Mutating a minibinder against the RepB initiator protein

A histidine in a loop of the target, the RepB initiator protein from Vibrionaceae, sits between a tryptophan and a proline a few residues apart. The starting design, a 65-residue minibinder with three helices, lies against this loop. Every structure and binding outcome here comes from computation, not from measurement.

Target sequence: MKKLNKFREPINVFPASLGAAEQDVFALVLCEISKVVGFNSTQIKQCDDFEKKPIPYQFEFSEEELTTLFQCSVDNLRKTIEPAAKSLVKREVSYSSERGFDVFSPIARARYNMGQPFFIEMAPSVAELLAENVEAGFSEIDFKLFVSLSGRYERRLLKALSQWKHNPSKEVKFKIQDYRDYIGLEDGEYQRTEALVRKTIKKPISDIIEKSEGCWVPTDPEKKGFLLTREGKGRAYTHVTLKLRYDPKAALLL

Starting binder sequence: ERKFTDQERGDAFQAYVVPDDVLHRVLTSALDNSAGDDEAYAEALRAYDEVIDRLARKLEAERAQ

Predicted starting complex, target first:
């Protein structure tokens, strides 16, 4: 069985609007690319004449790996991966500037037949682009924790928290509007503060604290992992403070 | 040479480390990769603290202008 432990997400490449299953399927590919990028970097330091392993653009995952990862039966595996694969193939990733554009899909092909590995293929140039961005800049994300989370906002919050790992203040304070930008909300999502807090703060933080088994630790006295404050003229909350710290020593105990 | 509070060091982290993907990776990975060896972790933490304090001094100087 392949060891799926950490993946590196290229900052600003991963589509912000992906659902939970889409994020999980794409993270499988990123894990494999990250392994090759990491291996090549290590070997180059140790040997001047080392020939780099090529960046993979075709990936296979056994039914056993996927059923273990998604904690489901083989009979239910298709229900998880088929909608995610269809969505990823249709996704458009677009970079545009005054001088030009670059447009591509995250994956080109996905295939699954019961009794055989799940197959994913991307354009070789897209795999190279992802590898270059993983080398240039990334957030290192705990893959096992990531796929264990209950929904898409939990995953988005973990990605964002990974950039703040080891923050000396052990907290991050936002104006509510800035938090919407931080978590990557789109299309007027959760305009009401109550829904924003419940869906994108309270539930995701509780899920991360519980499932991280000591790696993400609340720093507030009530151990909620956040605090809402009213610092303006009215009665509405104006700020949210995430009260979490990362403990790398707890990760070793798992 | 004064001591910076956790908040001042956090402000420097936000201003200089979060937007710099390479620096972010180097600093956080050094701590994570050394977590299993107390001596290595202590050394990584000293290097981390030195960088953060340097950035806090830089931020303080910029705000004084």
């Amino acid at each position: 069985m392949k060891k799926l432990n950490k993946f590196r997400e290229p900052i600003n490449v991963f589509p912000a609007s992906l659902g939970a299953a889409e994020q999980d399927v794409f993270a499988l590919v990123l894990c494999e690319i990250s392994k090759v990028v990491g291996f090549n970097s290590t070997q180059i330091k140790q040997c001047d004449d080392f020939e780099k392993k090529p960046i993979p653009y075709q990936f296979e995952f056994s039914e056993e790996e996927l059923t273990t990862l998604f904690q489901c039966s083989v009979d239910n595996l298709r229900k998880t991966i088929e909608p995610a694969a269809k969505s990823l193939v249709k996704r458009e990733v677009s970079y545009s500037s005054e001088r030009g554009f670059d447009v591509f899909s995250p994956i080109a092909r996905a295939r699954y037949n019961m009794g055989q590995p799940f197959f994913i293929e991307m354009a070789p140039s897209v795999a190279e682009l992802l590898a270059e961005n993983v080398e240039a800049g990334f957030s290192e994300i705990d893959f096992k924790l990531f796929v264990s989370l209950s929904g898409r906002y939990e995953r988005r919050l973990l990605k964002a928290l990974s950039q703040w790992k080891h923050n000396p203040s052990k907290e991050v304070k936002f104006k509510i509007q800035d938090y919407r930008d931080y978590i990557g909300l789109e299309d007027g999502e959760y305009q009401r503060t109550e829904a924003l807090v419940r869906k994108t703060i309270k539930k995701p933080i509780s899920d991360i604290i519980e499932k991280s088994e000591g790696c993400w630790v609340p720093t507030d006295p009530e151990k909620k992992g956040f605090l809402l404050t009213r610092e303006g003229k009215g009665r509405a909350y104006t700020h949210v403070t995430l009260k979490l710290r990362y403990d790398p020593k707890a990760a070793l105990l798992l | 040479e004064r001591k910076f509070t956790d908040q001042e060091r956090g402000d420097a982290f936000q201003a200089y480390v979060v937007p710099d993907d390479v620096l972010h990776r180097v600093l956080t990975s050094a701590l994570d990769n050394s977590a299993g060896d107390d001596e290595a972790y202590a050394e990584a933490l000293r290097a981390y603290d030195e960088v953060i304090d340097r950035l806090a001094r830089k931020l303080e100087a910029e705000r004084a202008q």

All mutations are in the binder. Each candidate is made from and compared with the template, the best design so far, which is initially the starting design.

1. With Asp21Pro/Arg25Trp, predicted binding comes out far stronger than for the template. Both positions lie in helix 2. Asp21 touches only target Gly137, whereas proline also reaches target Phe138, the ring that position 25 meets as either arginine or tryptophan. Binder His24 gains a hydrogen bond to the backbone of target Lys165. Two rings probably suit this nonpolar patch better than two charges, though their contributions cannot be separated. This candidate becomes the template.

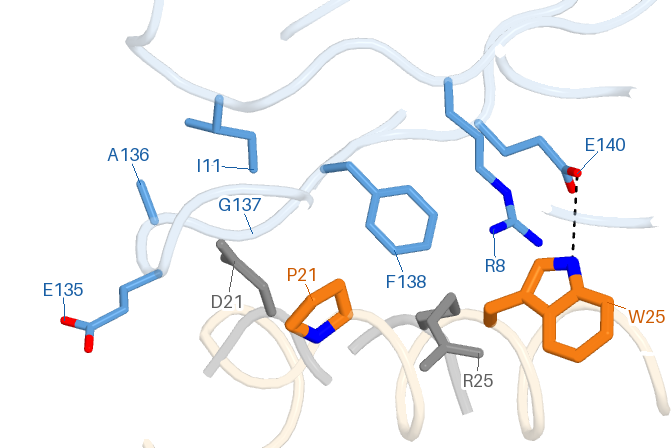
Asp21Pro/Arg25Trp near target Gly137, Phe138 and Glu140, with old side chains gray, new ones orange and target residues blue. Only one of the repeated predictions is pictured each time, with dashes for its possible hydrogen bonds; a bond that most other predictions lack is treated as absent in the text.

2. The Leu31Met/Ala35Arg variant is predicted to leave the binder far less able to bind. In the template's helix 2, Leu31 rests on target His166, and Ala35 nestles against target Pro248, Lys249 and Leu252. The candidate cannot be placed reliably, so its contacts are unknown. A long, positive arginine may fit badly beside that lysine, but the methionine could also matter.

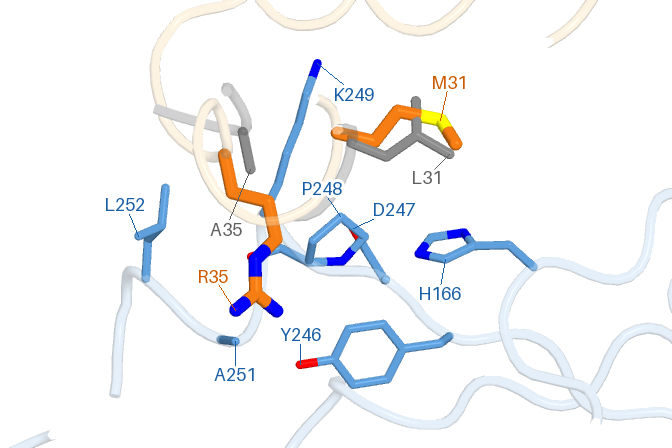
Leu31Met/Ala35Arg overlaid on the template's pose, near target His166, Pro248, Lys249 and Leu252.

3. The computed outcome of Gly10Thr/Phe13Glu is a large loss of binding. In helix 1, Gly10 only grazes the target loop, while Phe13 lies across its Trp164, His166, Asn167 and Pro168. No dependable complex emerges for the candidate. Trading the ring for a carboxylate plausibly removes important packing, and threonine may crowd the loop.

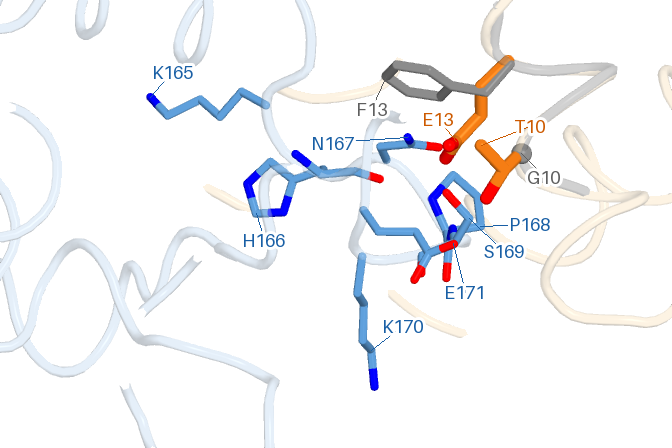
Gly10Thr/Phe13Glu overlaid on the template's pose, beside target His166, Asn167, Pro168 and Ser169.

4. The Asp6Val/Gln14Ser/Val18Trp mutant looks like a large step backward in the prediction. Asp6 of helix 1 skims target Pro168 and Ser169, and Gln14 skims target Trp164. Val18, in the following loop, sits against target Gln163 and Trp164. Tryptophan may be too bulky there, but the candidate's placement is uncertain and no single mutation can be blamed.

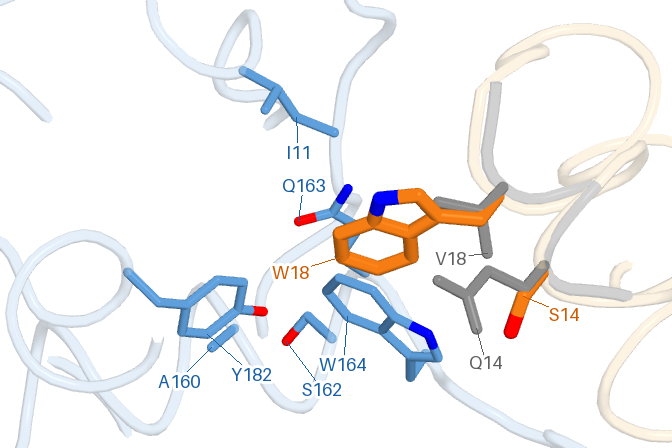
Gln14Ser/Val18Trp superimposed on the template's pose, near target Gln163 and Trp164.

5. With Arg9Tyr/Gly10Asp/Trp25His, modelled binding comes out far weaker than for the template. Arg9 originally leans on target Pro168, with Gly10 close by, and Trp25 covers target Phe138. The new contacts cannot be trusted. Histidine offers less nonpolar surface than tryptophan, and aspartate puts a charge near the target loop; either might contribute, as might the tyrosine.

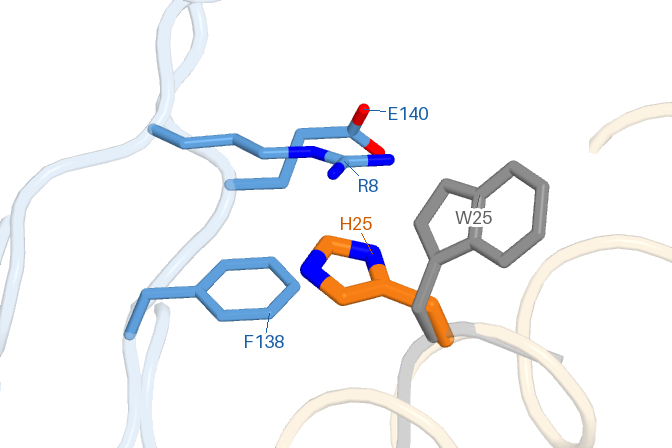
Trp25His overlaid on the template's pose, with target Arg8, Phe138 and Glu140.

6. The Arg9Trp/Thr28Tyr/Asp32Leu variant is expected to bind far less well. Besides Arg9 on target Pro168, it alters the middle of helix 2. There Thr28 contacts target Lys165 and His166, while Asp32 forms a salt bridge with the former and a hydrogen bond with the latter. No clear binding arrangement results. Leucine can make neither polar interaction, and the added rings may compound the loss.

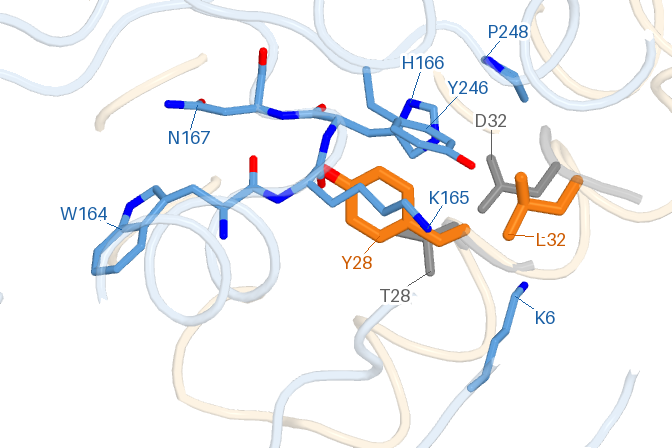
Thr28Tyr/Asp32Leu superimposed on the template's pose, near target Lys165, His166 and Pro248.

7. The predicted outcome of Asp6Asn is a large loss of binding. Both side chains merely brush target Pro168 and Ser169 from helix 1, so the contacts do not explain the result. Since the two are almost the same shape, the lost negative charge is a possible cause.

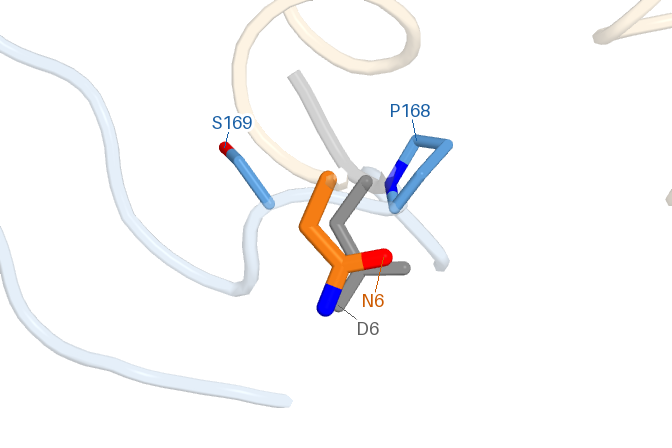
Asp6Asn beside target Pro168 and Ser169.

8. Honestly, the Asp32Met mutant looks like a major setback for computed binding. Methionine cannot reproduce the aspartate's salt bridge to target Lys165 and is a poor hydrogen-bond partner for target His166. With only this mutation, the binder no longer settles convincingly on the target, which suggests that these polar links help anchor helix 2.

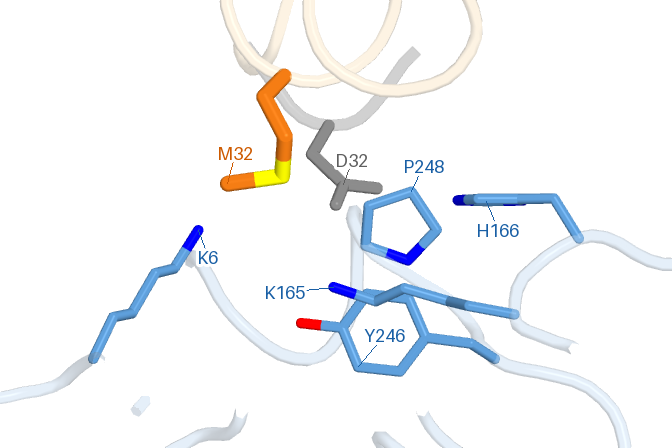
Asp32Met overlaid on the template's pose, with target Lys165, His166, Tyr246 and Pro248.

9. With Ile52Tyr, predicted binding comes out far weaker than for the template. This helix 3 position touches target Pro168 before and after. Elsewhere, binder Phe13 loses contact with target His166, and binder Asp32 comes near the like charge of target Glu140. The larger ring may shift the binder unfavorably, despite a new salt bridge from binder Asp6 to target Lys170.

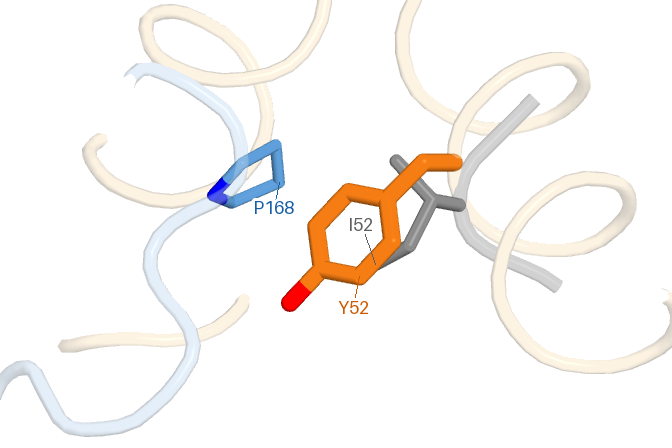
Ile52Tyr beside target Pro168.

10. The Gly10Ala/Ala35Leu variant is predicted to leave the binder much less able to bind. Both mutations enlarge small residues, Gly10 at the edge of target Asn167, Pro168 and Ser169, and Ala35 against target Pro248, Lys249 and Leu252. Crowding at either spot is plausible, though there is no reliable complex to confirm it.

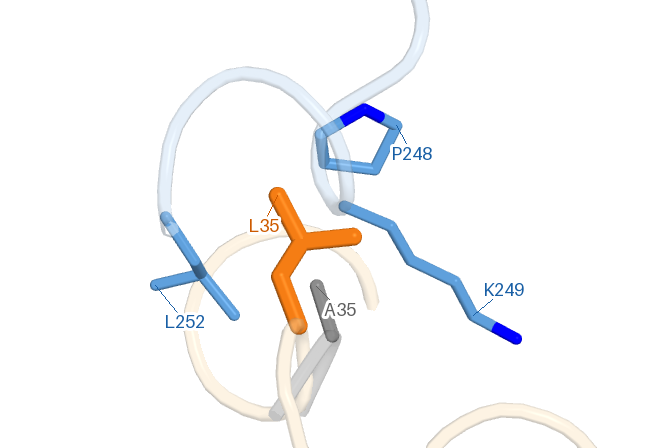
Ala35Leu superimposed on the template's pose, near target Pro248, Lys249 and Leu252.

11. The modelled outcome of Asp6Val/Phe13Thr is a large loss of binding. The binder's position becomes uncertain. Threonine is probably too short to span target Trp164 through Pro168 as Phe13 does. However, valine removes the same charge as Asp6Asn, so the loss cannot be assigned to position 13 alone.

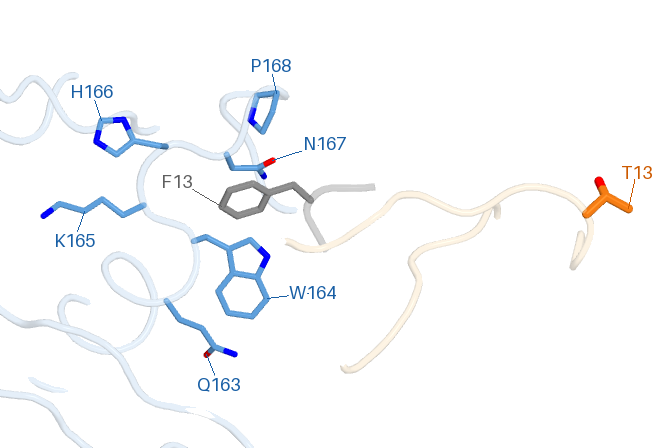
Phe13Thr overlaid on the template's pose, with target Trp164, His166, Asn167 and Pro168.

12. The Ala35Ile mutant looks like a large step backward in predicted binding. Isoleucine keeps the alanine's contacts with target Pro248 and Leu252 but not Lys249. Along helix 2, His24 loses its hydrogen bond to target Lys165, Thr28 loses contact with that lysine, and Asp32 leaves target Pro248 and nears target Glu140. The branched side chain seems to lever the helix out of position, consistent with the other candidates that enlarge Ala35.

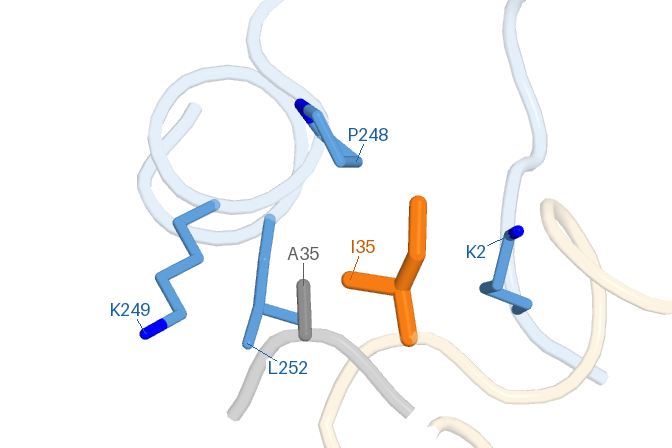
Ala35Ile beside target Pro248, Lys249 and Leu252.

13. With Val22Pro, computed binding comes out stronger than for the template. Valine makes no consistent target contact, and proline only brushes target Ala136, so the contacts explain little. Proline is often favorable in a helix's first turn and may stiffen the start of helix 2. This candidate becomes the template.

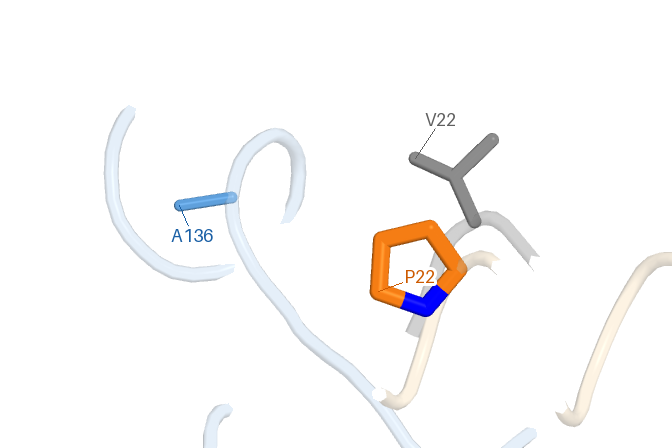
Val22Pro near target Ala136.

14. The Lys3Glu/Tyr48Phe variant is expected to leave the binder about as able to bind as before. Position 3, in the opening loop, has no lasting target contact in either form. In helix 3, Tyr48 hydrogen-bonds to the backbone of target His166, whereas phenylalanine lies against target His166 and Pro168. The trade may be roughly even, or the two mutations may offset each other. The template is unchanged.

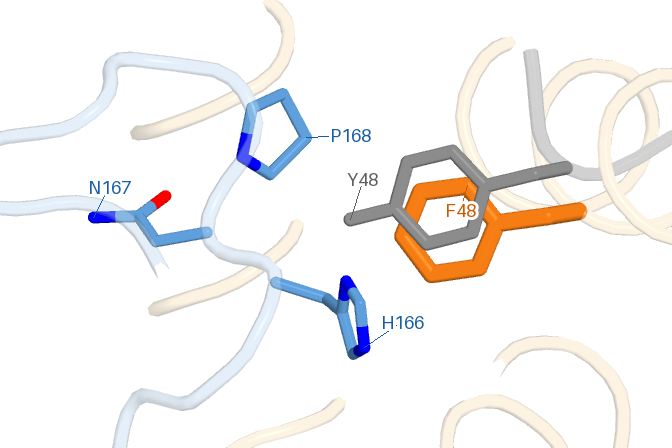
Tyr48Phe beside target His166, Asn167 and Pro168.

15. The predicted outcome of Asp11Glu/Val26Glu/Tyr48Phe is a gain in binding. Phe48 again exchanges the hydrogen bond for nonpolar contact with target His166 and Pro168. Positions 11 in helix 1 and 26 in helix 2 do not engage the target steadily before or after, so direct contacts do not explain the difference from candidate 14. The glutamates might act through helix stability or overall charge. All three mutations enter the template.

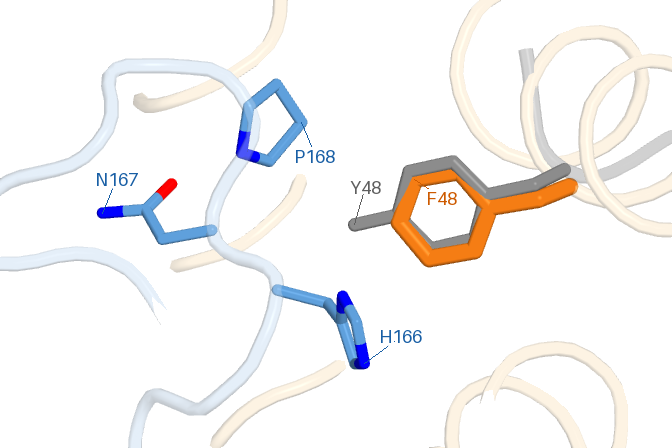
Tyr48Phe with target His166, Asn167 and Pro168.

16. The His24Trp/Trp25Tyr mutant looks like a step backward in modelled binding. His24 hydrogen-bonds to the backbones of target Gln163 and Lys165; tryptophan keeps only the first bond, while touching target Glu140 and Lys165. Tyr25 retains target Phe138 but lacks the packing and hydrogen bond that Trp25 now makes with target Glu140. Binder Phe13, Thr28 and Asp32 also lose contact with target His166, Lys165 and Tyr246, respectively, suggesting a looser fit overall.

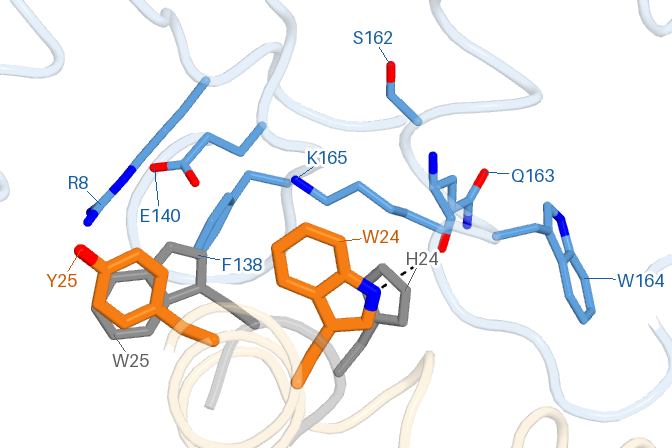
His24Trp/Trp25Tyr near target Phe138, Glu140, Gln163 and Lys165.

17. With Asp32His, predicted binding comes out weaker than for the template. Histidine preserves the hydrogen bond to target His166 and the contacts with target Tyr246 and Pro248, but the salt bridge to target Lys165 disappears. Binder Thr28 also parts from that lysine, and binder Phe48 from target Pro168. The retained hydrogen bond may explain why the loss is milder than with methionine, although the templates differ.

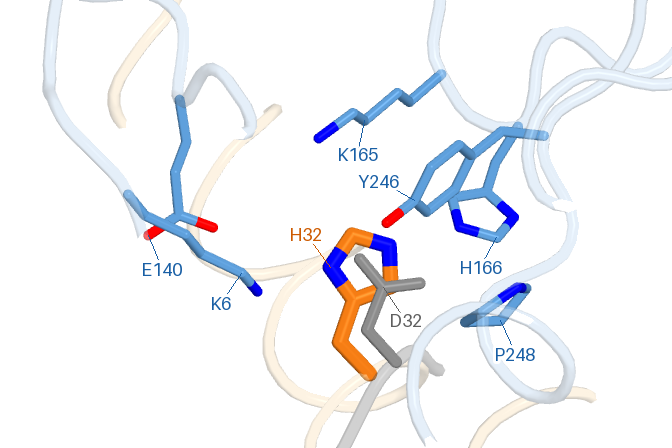
Asp32His among target Lys165, His166, Tyr246 and Pro248.

The best design is candidate 15, which carries Asp11Glu/Asp21Pro/Val22Pro/Arg25Trp/Val26Glu/Tyr48Phe. It is predicted to bind far better than the starting design, and its interface is modelled with confidence.

Final binder sequence: ERKFTDQERGEAFQAYVVPDPPLHWELTSALDNSAGDDEAYAEALRAFDEVIDRLARKLEAERAQ

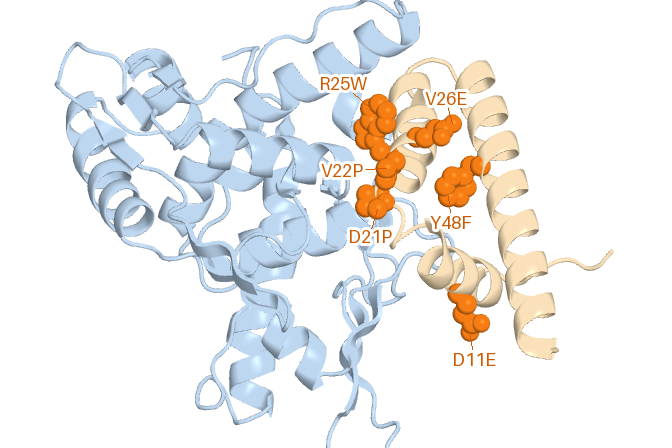
The whole final complex, with the target pale blue, the binder pale orange and side chains that differ from the start as orange spheres.

The predictions favor a binder that surrounds target residues Gln163 to Pro168 with polar links and nonpolar packing. The clearest polar preference is for aspartate at binder position 32, pairing with target Lys165 and His166. Binder His24 adds hydrogen bonds to the target backbone. Packing comes from the binder's aromatic Phe13 and Phe48, supported by Val18, Thr28, Leu31 and Ile52.

At the start of helix 2, the predictions favor Pro21 and Trp25 together against target Phe138, with another proline at position 22. At its far end they favor a small alanine at position 35, facing target Pro248, Lys249 and Leu252. Glutamates at binder positions 11 and 26 are supported only in combination with Phe48.

The predictions argue against removing the negative charge at binder positions 6 or 32, enlarging Ala35, or putting tyrosine at position 52. Replacing binder Phe13, His24 or Trp25, or enlarging Gly10, also looks unfavorable, though that evidence comes only from combined mutations.